The starting design was a nanobody modelled against a cold-shock DNA-binding protein, with its three CDRs lying over the aromatic side chains of the target's β-sheet.

Target: MATGTVKWFNSTKGFGFIQPDNGGRDVFLHISAVERAGLAAPADGQKVSYEEQSGRDGRTSAEQLAYE

Starting nanobody: QVQLVESGGGLVQAGGSLRLSCAASGSLSGLVLMGWYRQAPGKQRELVAVILSDGGLWYADSVEGRSTISSDNAKNTVYLQLSSLKPEDTAVYYCNAFLKNLRRPGGYLDYWGQGTQVTVSS

Predicted starting complex, target first:
């Protein structure tokens, strides 16, 4: 479980980025993760919790999103 | 002010492979990401794969394990290697470049290629 703040999210493009609370690279947030969580598109500045998904090249995207 | 030219599409048998190329010309100052979208007949355009300006990668679930996005930073060219192709991968594939508008804070610029057809026969 990680926490962060939505840096920005563009609903038309279907993606945005989360700034992790513990620092490090911004985390890619695809609209499918928002939809799977049953959430409305986040506003810039929304505080969130998420799981970092391991992809082929390591952690690059957020899953199991929740708003705080 | 950016032009994107896709190539590499075509007709391929199921199980086959294709490499799509996207050559960018013009200024990429402010680049956020380059990506590939696809649109099958009667369906909405969907994001397939992304390469971020900092090197991060993302793949849609539908192509994970069967696709690789990469870039040649010296040539401003992005590639999408598709393997183990299925008839469901049949679509027009579009290259996209997404940039911050450095002259309008908070604004973005969105450039698209004309698309390249991929047809996968069973």
């Amino acid at each position: 479980m990680a926490t962060g703040t939505v840096k920005w999210f563009n609903s038309t493009k279907g993606f945005g980025f989360i700034q992790p609370d513990n620092g490090g690279r911004d985390v890619f947030l695809h609209i499918s993760a928002v939809e799977r969580a049953g959430l409305a598109a986040p506003a810039d500045g929304q505080k969130v919790s998420y799981e970092e998904q391991s992809g082929r090249d390591g952690r690059t995207s957020a899953e199991q999103l929740a708003y705080e | 002010q950016v032009q994107l030219v896709e190539s590499g599409g075509g007709l391929v048998q199921a199980g086959g492979s294709l490499r799509l190329s996207c050559a960018a010309s013009g200024s990429l100052s402010g680049l956020v990401l380059m990506g590939w979208y696809r649109q099958a007949p009667g369906k909405q355009r969907e994001l397939v794969a992304v390469i971020l300006s900092d090197g991060g990668l993302w793949y849609a679930d539908s192509v994970e394990g069967r696709s690789t996005i990469s870039s040649d930073n010296a040539k401003n060219t992005v590639y999408l290697q598709l393997s183990s192709l299925k008839p469901e991968d049949t679509a027009v594939y579009y290259c996209n470049a997404f940039l911050k508008n450095l002259r309008r804070p908070g604004g973005y610029l969105d450039y698209w290629g004309q698309g390249t057809q991929v047809t996968v026969s069973s």

From CDR1, Leu33 rested on target Phe15. In CDR2, Leu52 met target Phe17, Trp58 covered target Phe28 and His30, and Leu57 and Tyr59 reached target Asp57 and Arg56, respectively. CDR3 set Phe98 among target Trp8, Lys13 and Phe15, while Asn96 and Asp110 engaged that same lysine. Framework Asp61 formed a salt bridge with target Arg36.

Every structure and binding effect described here was predicted by computer, not measured. Residues are numbered sequentially along each chain, without an antibody scheme. Each candidate was built on and compared with the reference, the best design up to that point.

## Candidate 1: W58Y+N96K

W58Y+N96K was predicted to diminish binding sharply. Tyrosine offered a smaller ring to target Phe28 and His30, and the new lysine put a positive charge where Asn96 had hydrogen-bonded to target Lys13. Lost surface and charge repulsion were both plausible causes, but the candidate could not be placed reliably on the target.

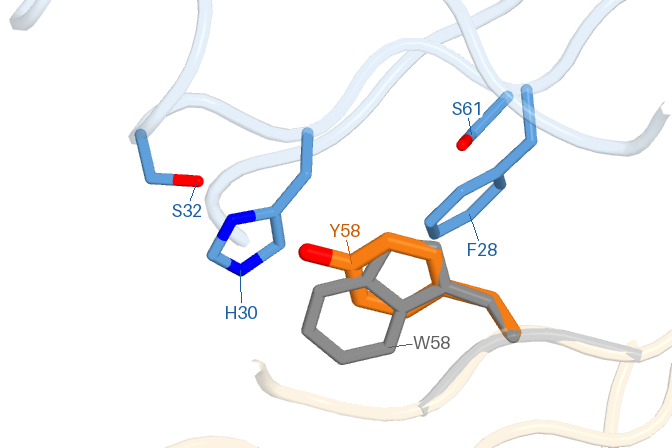
W58Y, with the variant overlaid on the earlier pose, showing the old side chain in gray, the new one in orange and target Phe28, His30, Ser32 and Ser61 in blue. These views use one predicted model apiece and draw its polar contacts as dashes; the text goes by what most predictions agree on, which may be fewer bonds.

## Candidate 2: Y59F+D110N

Predicted binding diminished with Y59F+D110N. Both changes roughly preserved shape, but one removed the hydroxyl from the ring beside target Arg56, and the other neutralized the salt-bridge partner of target Lys13. No dependable complex emerged to show which mattered.

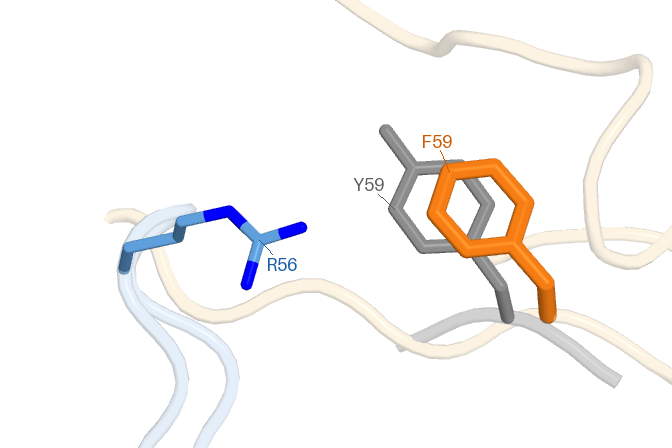
Y59F beside target Arg56.

## Candidate 3: D54Y+W58L

D54Y+W58L was expected to diminish binding greatly. In CDR2, Asp54 had only grazed target Arg25, whereas Trp58 had lain against target Phe28 and His30. Leucine probably could not replace that flat aromatic face, though losing an acid near an arginine may also have hurt. The new arrangement was uncertain.

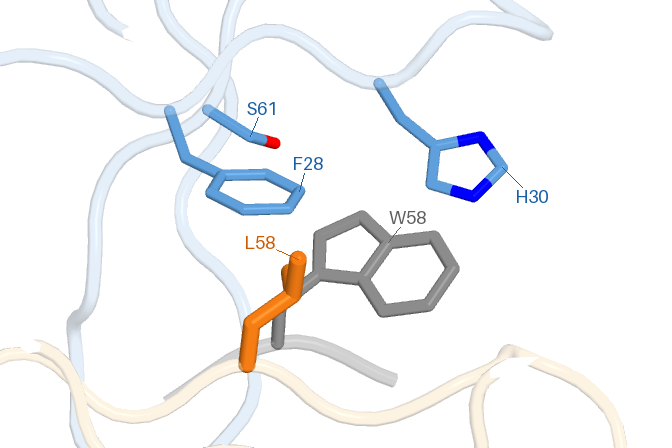
W58L with target Phe28, His30 and Ser61.

## Candidate 4: F98H

On its own, F98H was predicted to diminish binding. Phe98 had sat against target Trp8, Lys13 and Phe15, where two rings and a lysine's carbon chain offered largely nonpolar surface. Histidine, smaller and more polar, likely suited this spot less well, although its own contacts could not be established.

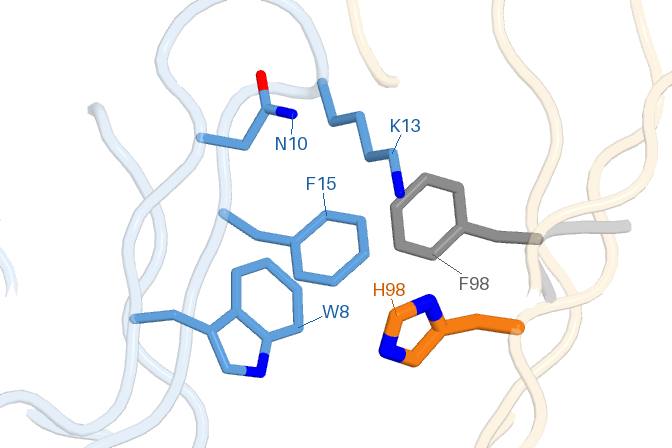
F98H among target Trp8, Asn10, Lys13 and Phe15.

## Candidate 5: F98Q+Y108F

The CDR3 pair F98Q+Y108F also diminished modelled binding, and gave no trustworthy pose. Glutamine replaced the ring at 98 with a polar amide, so the result agreed with a preference for phenylalanine there. Tyr108 had only brushed target Trp8, and the effect of removing its hydroxyl could not be separated out. The starting design remained the reference.

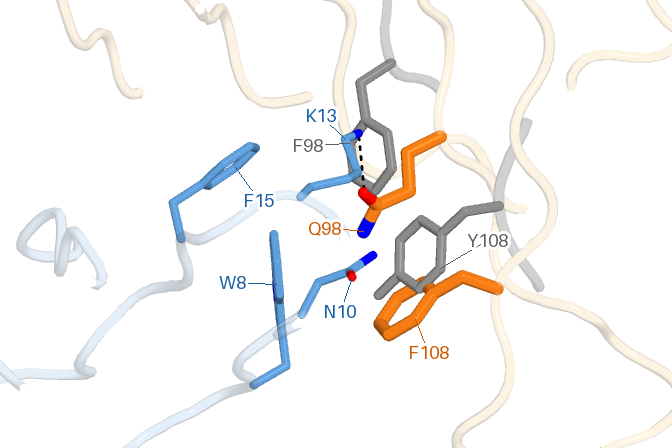
F98Q+Y108F near target Trp8, Asn10, Lys13 and Phe15.

## Candidate 6: L52T+Y108F

L52T+Y108F was predicted to boost binding, and both changes were carried forward. Thr52 kept the contact leucine had made with target Phe17, while Phe108 settled against target Trp8, which tyrosine had hardly reached. Binder Leu33 and Val50 also gained contact with target Phe28. A ring with no hydroxyl to keep solvated may have fitted Trp8 more readily, but the gain belonged to the pair.

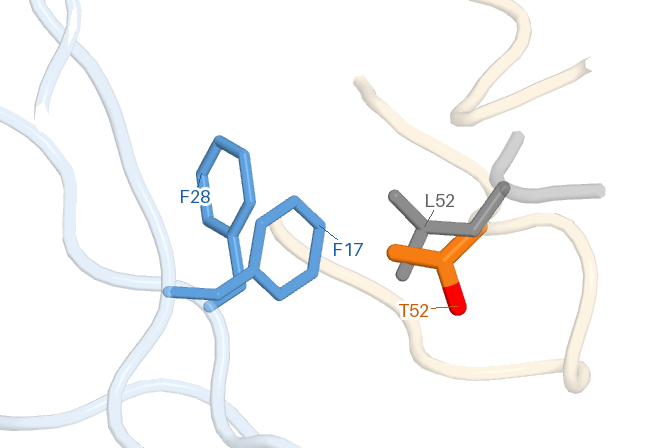
L52T with target Phe17 and Phe28.

## Candidate 7: L33V+F108L

With L33V+F108L, computed binding diminished. The nanobody shifted, and the shorter Val33 met target Trp8 and Phe15 where leucine had met Phe15 and Phe28. Leu108 left target Trp8 for a glancing contact with Asn10. Binder Leu47 and Val50 moved onto target Phe15, Val32 lost target Phe17, and Asp54 traded target Arg25 for Lys7. The new contacts apparently did not repay the lost ones.

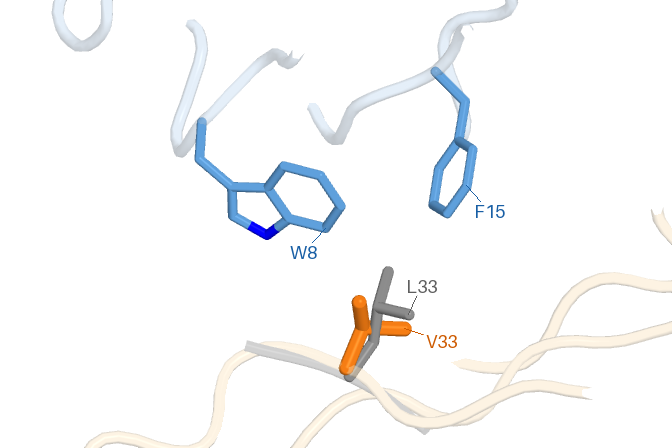
L33V near target Trp8 and Phe15, with the old binder overlaid on the new pose.

## Candidate 8: F108L

F108L alone was predicted to diminish binding severely. Leucine again lost target Trp8 and only skimmed Asn10, and binder Leu33 came away from target Phe28. Hydrophobicity alone therefore seemed insufficient at 108, where reaching the tryptophan probably took the length and flat face of a ring.

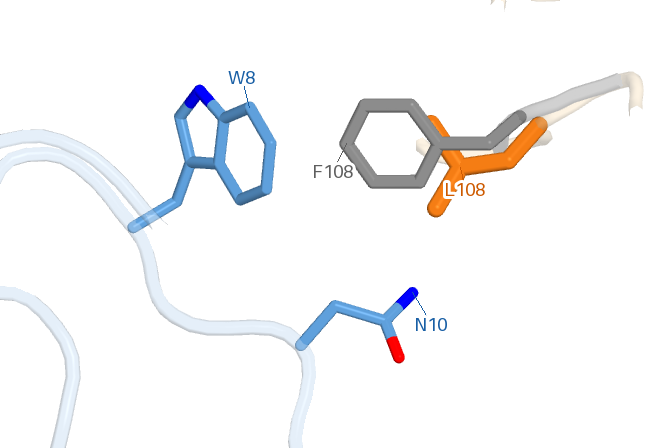
F108L beside target Trp8 and Asn10.

## Candidate 9: G56Q+F108Y

G56Q+F108Y strongly diminished expected binding. In CDR2, Gly56 had made no lasting contact with the target, so glutamine added a side chain at an unused position, while tyrosine restored the hydroxyl near target Trp8. Tyrosine's weak contact in the starting design made it a suspect, but without a credible pose neither change could be blamed.

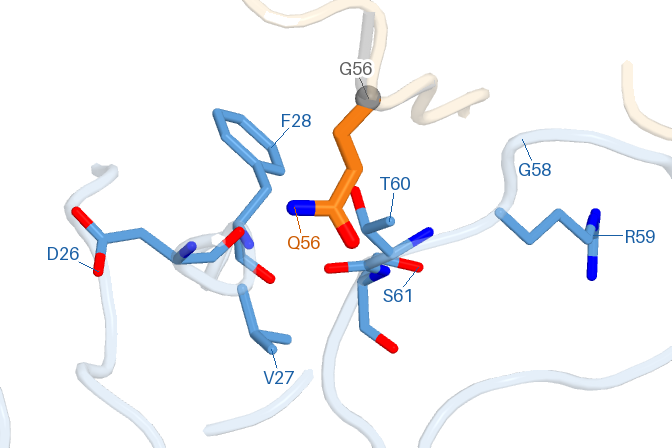
G56Q, overlaid on the earlier pose, with target Asp26 to Phe28 and Gly58 to Ser61.

## Candidate 10: G56L+W58F

Binding was predicted to diminish greatly with G56L+W58F. Leucine added nonpolar bulk in place of a flexible glycine, and phenylalanine shrank the ring that had spanned target Phe28, His30 and Ser61. Either could have unsettled CDR2, and the candidate's position on the target was unresolved.

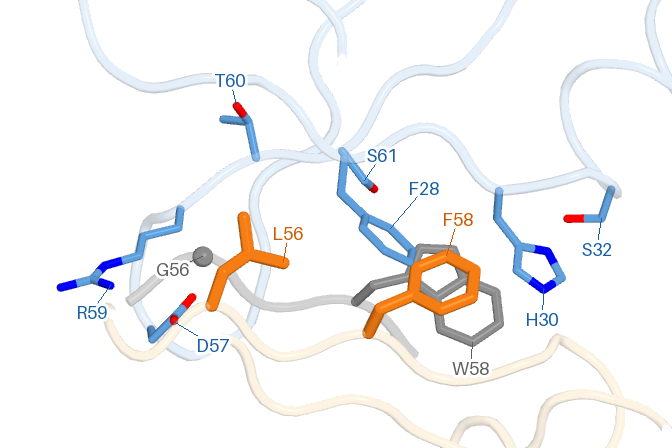
G56L+W58F near target Phe28, His30, Thr60 and Ser61.

## Candidate 11: L57R+N96S

L57R+N96S was computed to diminish binding. Locally, both changes looked useful: Arg57 lay against target Asp57, where leucine had only grazed target Arg59 to Ser61, and Ser96 hydrogen-bonded to target Lys13, which Asn96 scarcely reached in this reference. Binder Tyr37 also engaged that lysine, and Asp54 exchanged a backbone hydrogen bond to target Arg25 for a salt bridge. Binder Leu33 did lose target Phe28, but the contacts did not clearly explain the result.

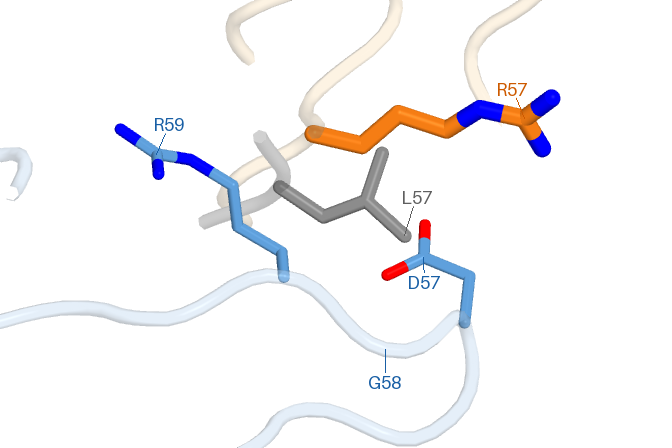
L57R with target Asp57, Gly58 and Arg59.

## Candidate 12: L57F+W58E

L57F+W58E diminished predicted binding by a wide margin and left no reliable structure. Phenylalanine enlarged a lightly engaged side chain, while glutamate replaced the ring over target Phe28, His30 and Ser61. Burying a carboxylate against a phenyl ring is usually costly, which made W58E the likelier cause, though it was not tested alone.

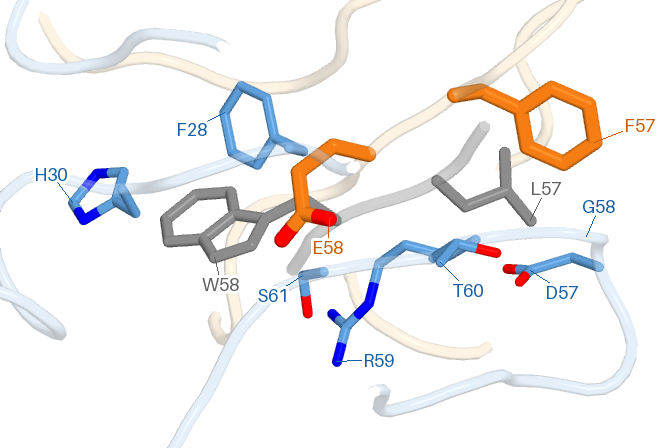
L57F+W58E with target Phe28, His30 and Asp57 to Ser61.

## Candidate 13: G56R

G56R was predicted to boost binding and joined Thr52 and Phe108 in the reference. Where glycine had made no stable contact, the arginine lay along target Arg25 and Thr60, hydrogen-bonded to Thr60 and formed a salt bridge with target Glu52. Its reach and polar tip apparently outweighed the nearby positive charge of Arg25.

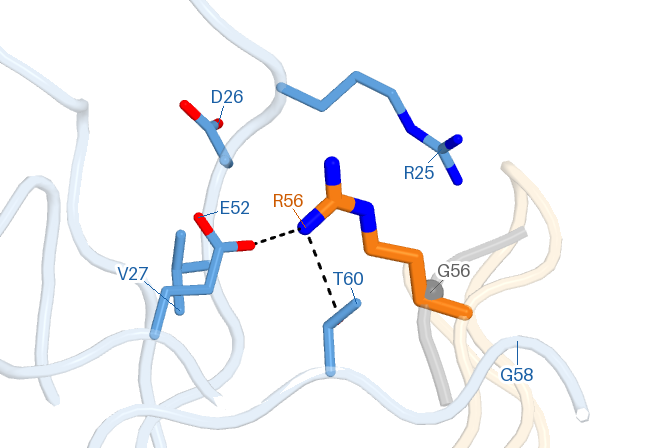
G56R among target Arg25, Asp26, Glu52 and Thr60.

## Candidate 14: D54N+F108Y

For D54N+F108Y, modelled binding diminished steeply. Asp54 had held target Arg25 through a salt bridge and a backbone hydrogen bond, and its charge may have eased the repulsion between that arginine and binder Arg56. Asparagine removed the charge, while tyrosine again brought a hydroxyl toward target Trp8. No convincing pose was available to distinguish these explanations.

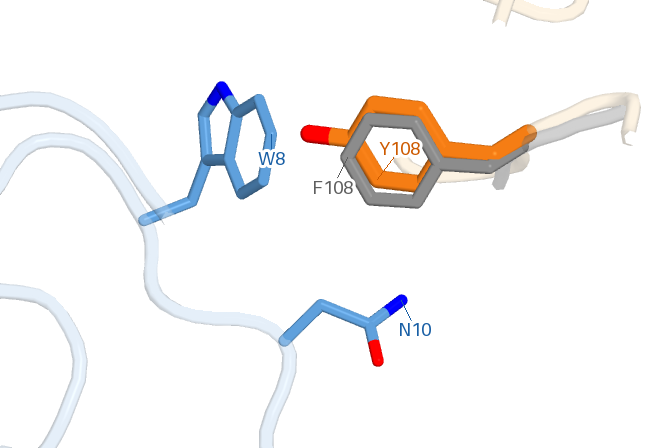
F108Y beside target Trp8 and Asn10, with the variant overlaid on the earlier pose.

## Candidate 15: W58F

By itself, W58F was predicted to diminish binding greatly. Phe58 still met target Phe28 and His30 and added Ser61, so the losses appeared elsewhere. Binder Leu33 left target Phe28, and binder Arg56 lost its bonds to target Glu52 and Thr60, finding the backbone of Asp26 instead. Binder Leu47 gained target His30, and Asn96 bonded to target Lys13. The smaller ring may have seated this version of CDR2 less well, but the contacts only partly explained so large a drop.

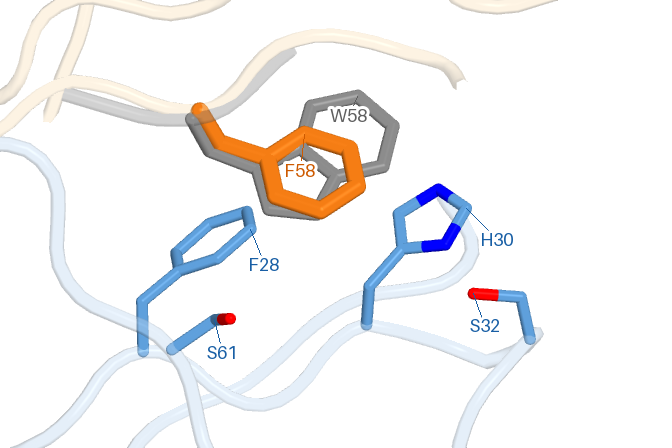
W58F with target Phe28, His30, Ser32 and Ser61.

## Candidate 16: W58F+F108W

W58F+F108W was likewise expected to diminish binding heavily. It combined the smaller ring over target Phe28 and His30 with a larger one at target Trp8, and no firm placement emerged. Because W58F alone had already been costly, this said little about tryptophan at 108.

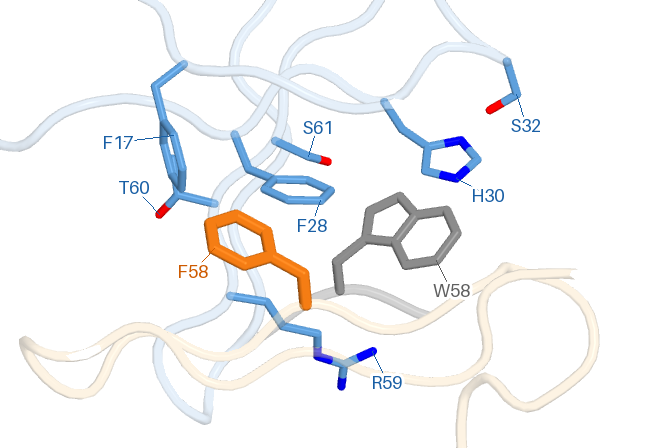
W58F near target Phe17, Phe28, His30 and Ser61.

## Candidate 17: T52L+W58F

T52L+W58F was predicted to boost binding greatly, and both changes were kept. Leu52 touched target Phe17 and Phe28, where threonine had reached only Phe17, and Phe58 lay against target Phe28, His30 and Ser61. Binder Tyr37 leaned on target Lys13 and moved its hydrogen bond to that residue's backbone. Binder Arg56 gave up target Glu52 and bonded to the backbone of Asp26, while Asp54 lost its backbone hydrogen bond to target Arg25.

Only position 52 distinguished this candidate from candidate 15, so leucine made the difference when Phe58 was present. It plausibly supplied nonpolar cover around target Phe28 that threonine and the smaller ring together lacked.

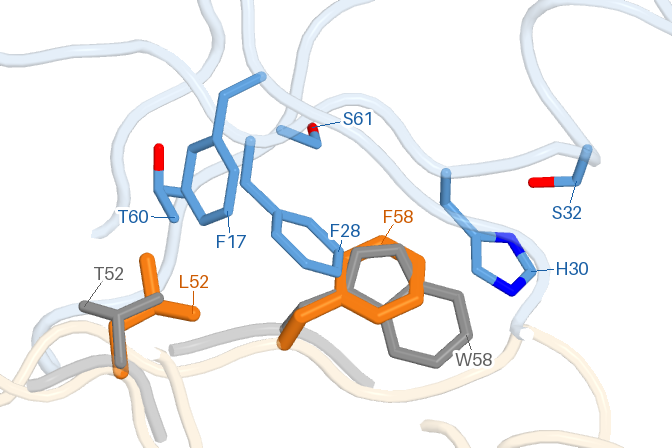
T52L+W58F with target Phe17, Phe28, His30 and Ser61.

## The resulting design

Candidate 17 was the best design overall, with a confidently modelled interface and predicted binding far above that of the start. Since position 52 had returned to leucine, the net changes were G56R+W58F+Y108F.

Final nanobody: QVQLVESGGGLVQAGGSLRLSCAASGSLSGLVLMGWYRQAPGKQRELVAVILSDGRLFYADSVEGRSTISSDNAKNTVYLQLSSLKPEDTAVYYCNAFLKNLRRPGGFLDYWGQGTQVTVSS

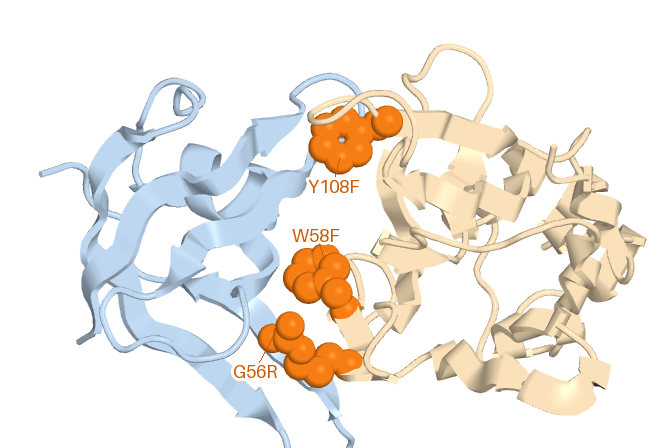
The final complex, with the target in pale blue, the binder in pale orange and the side chains that differ from the start as orange spheres.

The predictions favored close nonpolar cover of the target's exposed rings. In CDR3, that meant Phe98 against target Trp8, Lys13 and Phe15, and Phe108 against Trp8. Binder Leu33, Val50, Leu52 and Phe58 surrounded target Phe28, extending to Phe15, Phe17 and His30. Positions 52 and 58 were best judged together, since Phe58 did well beside leucine and poorly beside threonine. Leu52 with Trp58 was never tried in the final background, so phenylalanine was not shown to be the better ring.

Around this core, the models favored a long hydrogen-bonding arginine at binder position 56, whose salt bridge to target Glu52 was absent from the best design. That design also faced the target's positive charges with acids: binder Asp54, Asp61, Glu64 and Asp110 paired with target Arg25, Arg36, Arg59 and Lys13, respectively, though none was changed alone.

The clearest things to avoid, on these predictions, were histidine at 98, leucine at 108 and Phe58 alongside Thr52. Paired changes argued more tentatively against a nonaromatic residue at 58, glutamine at 98, tyrosine at 108, a positive charge at 96 and neutralizing Asp54 or Asp110.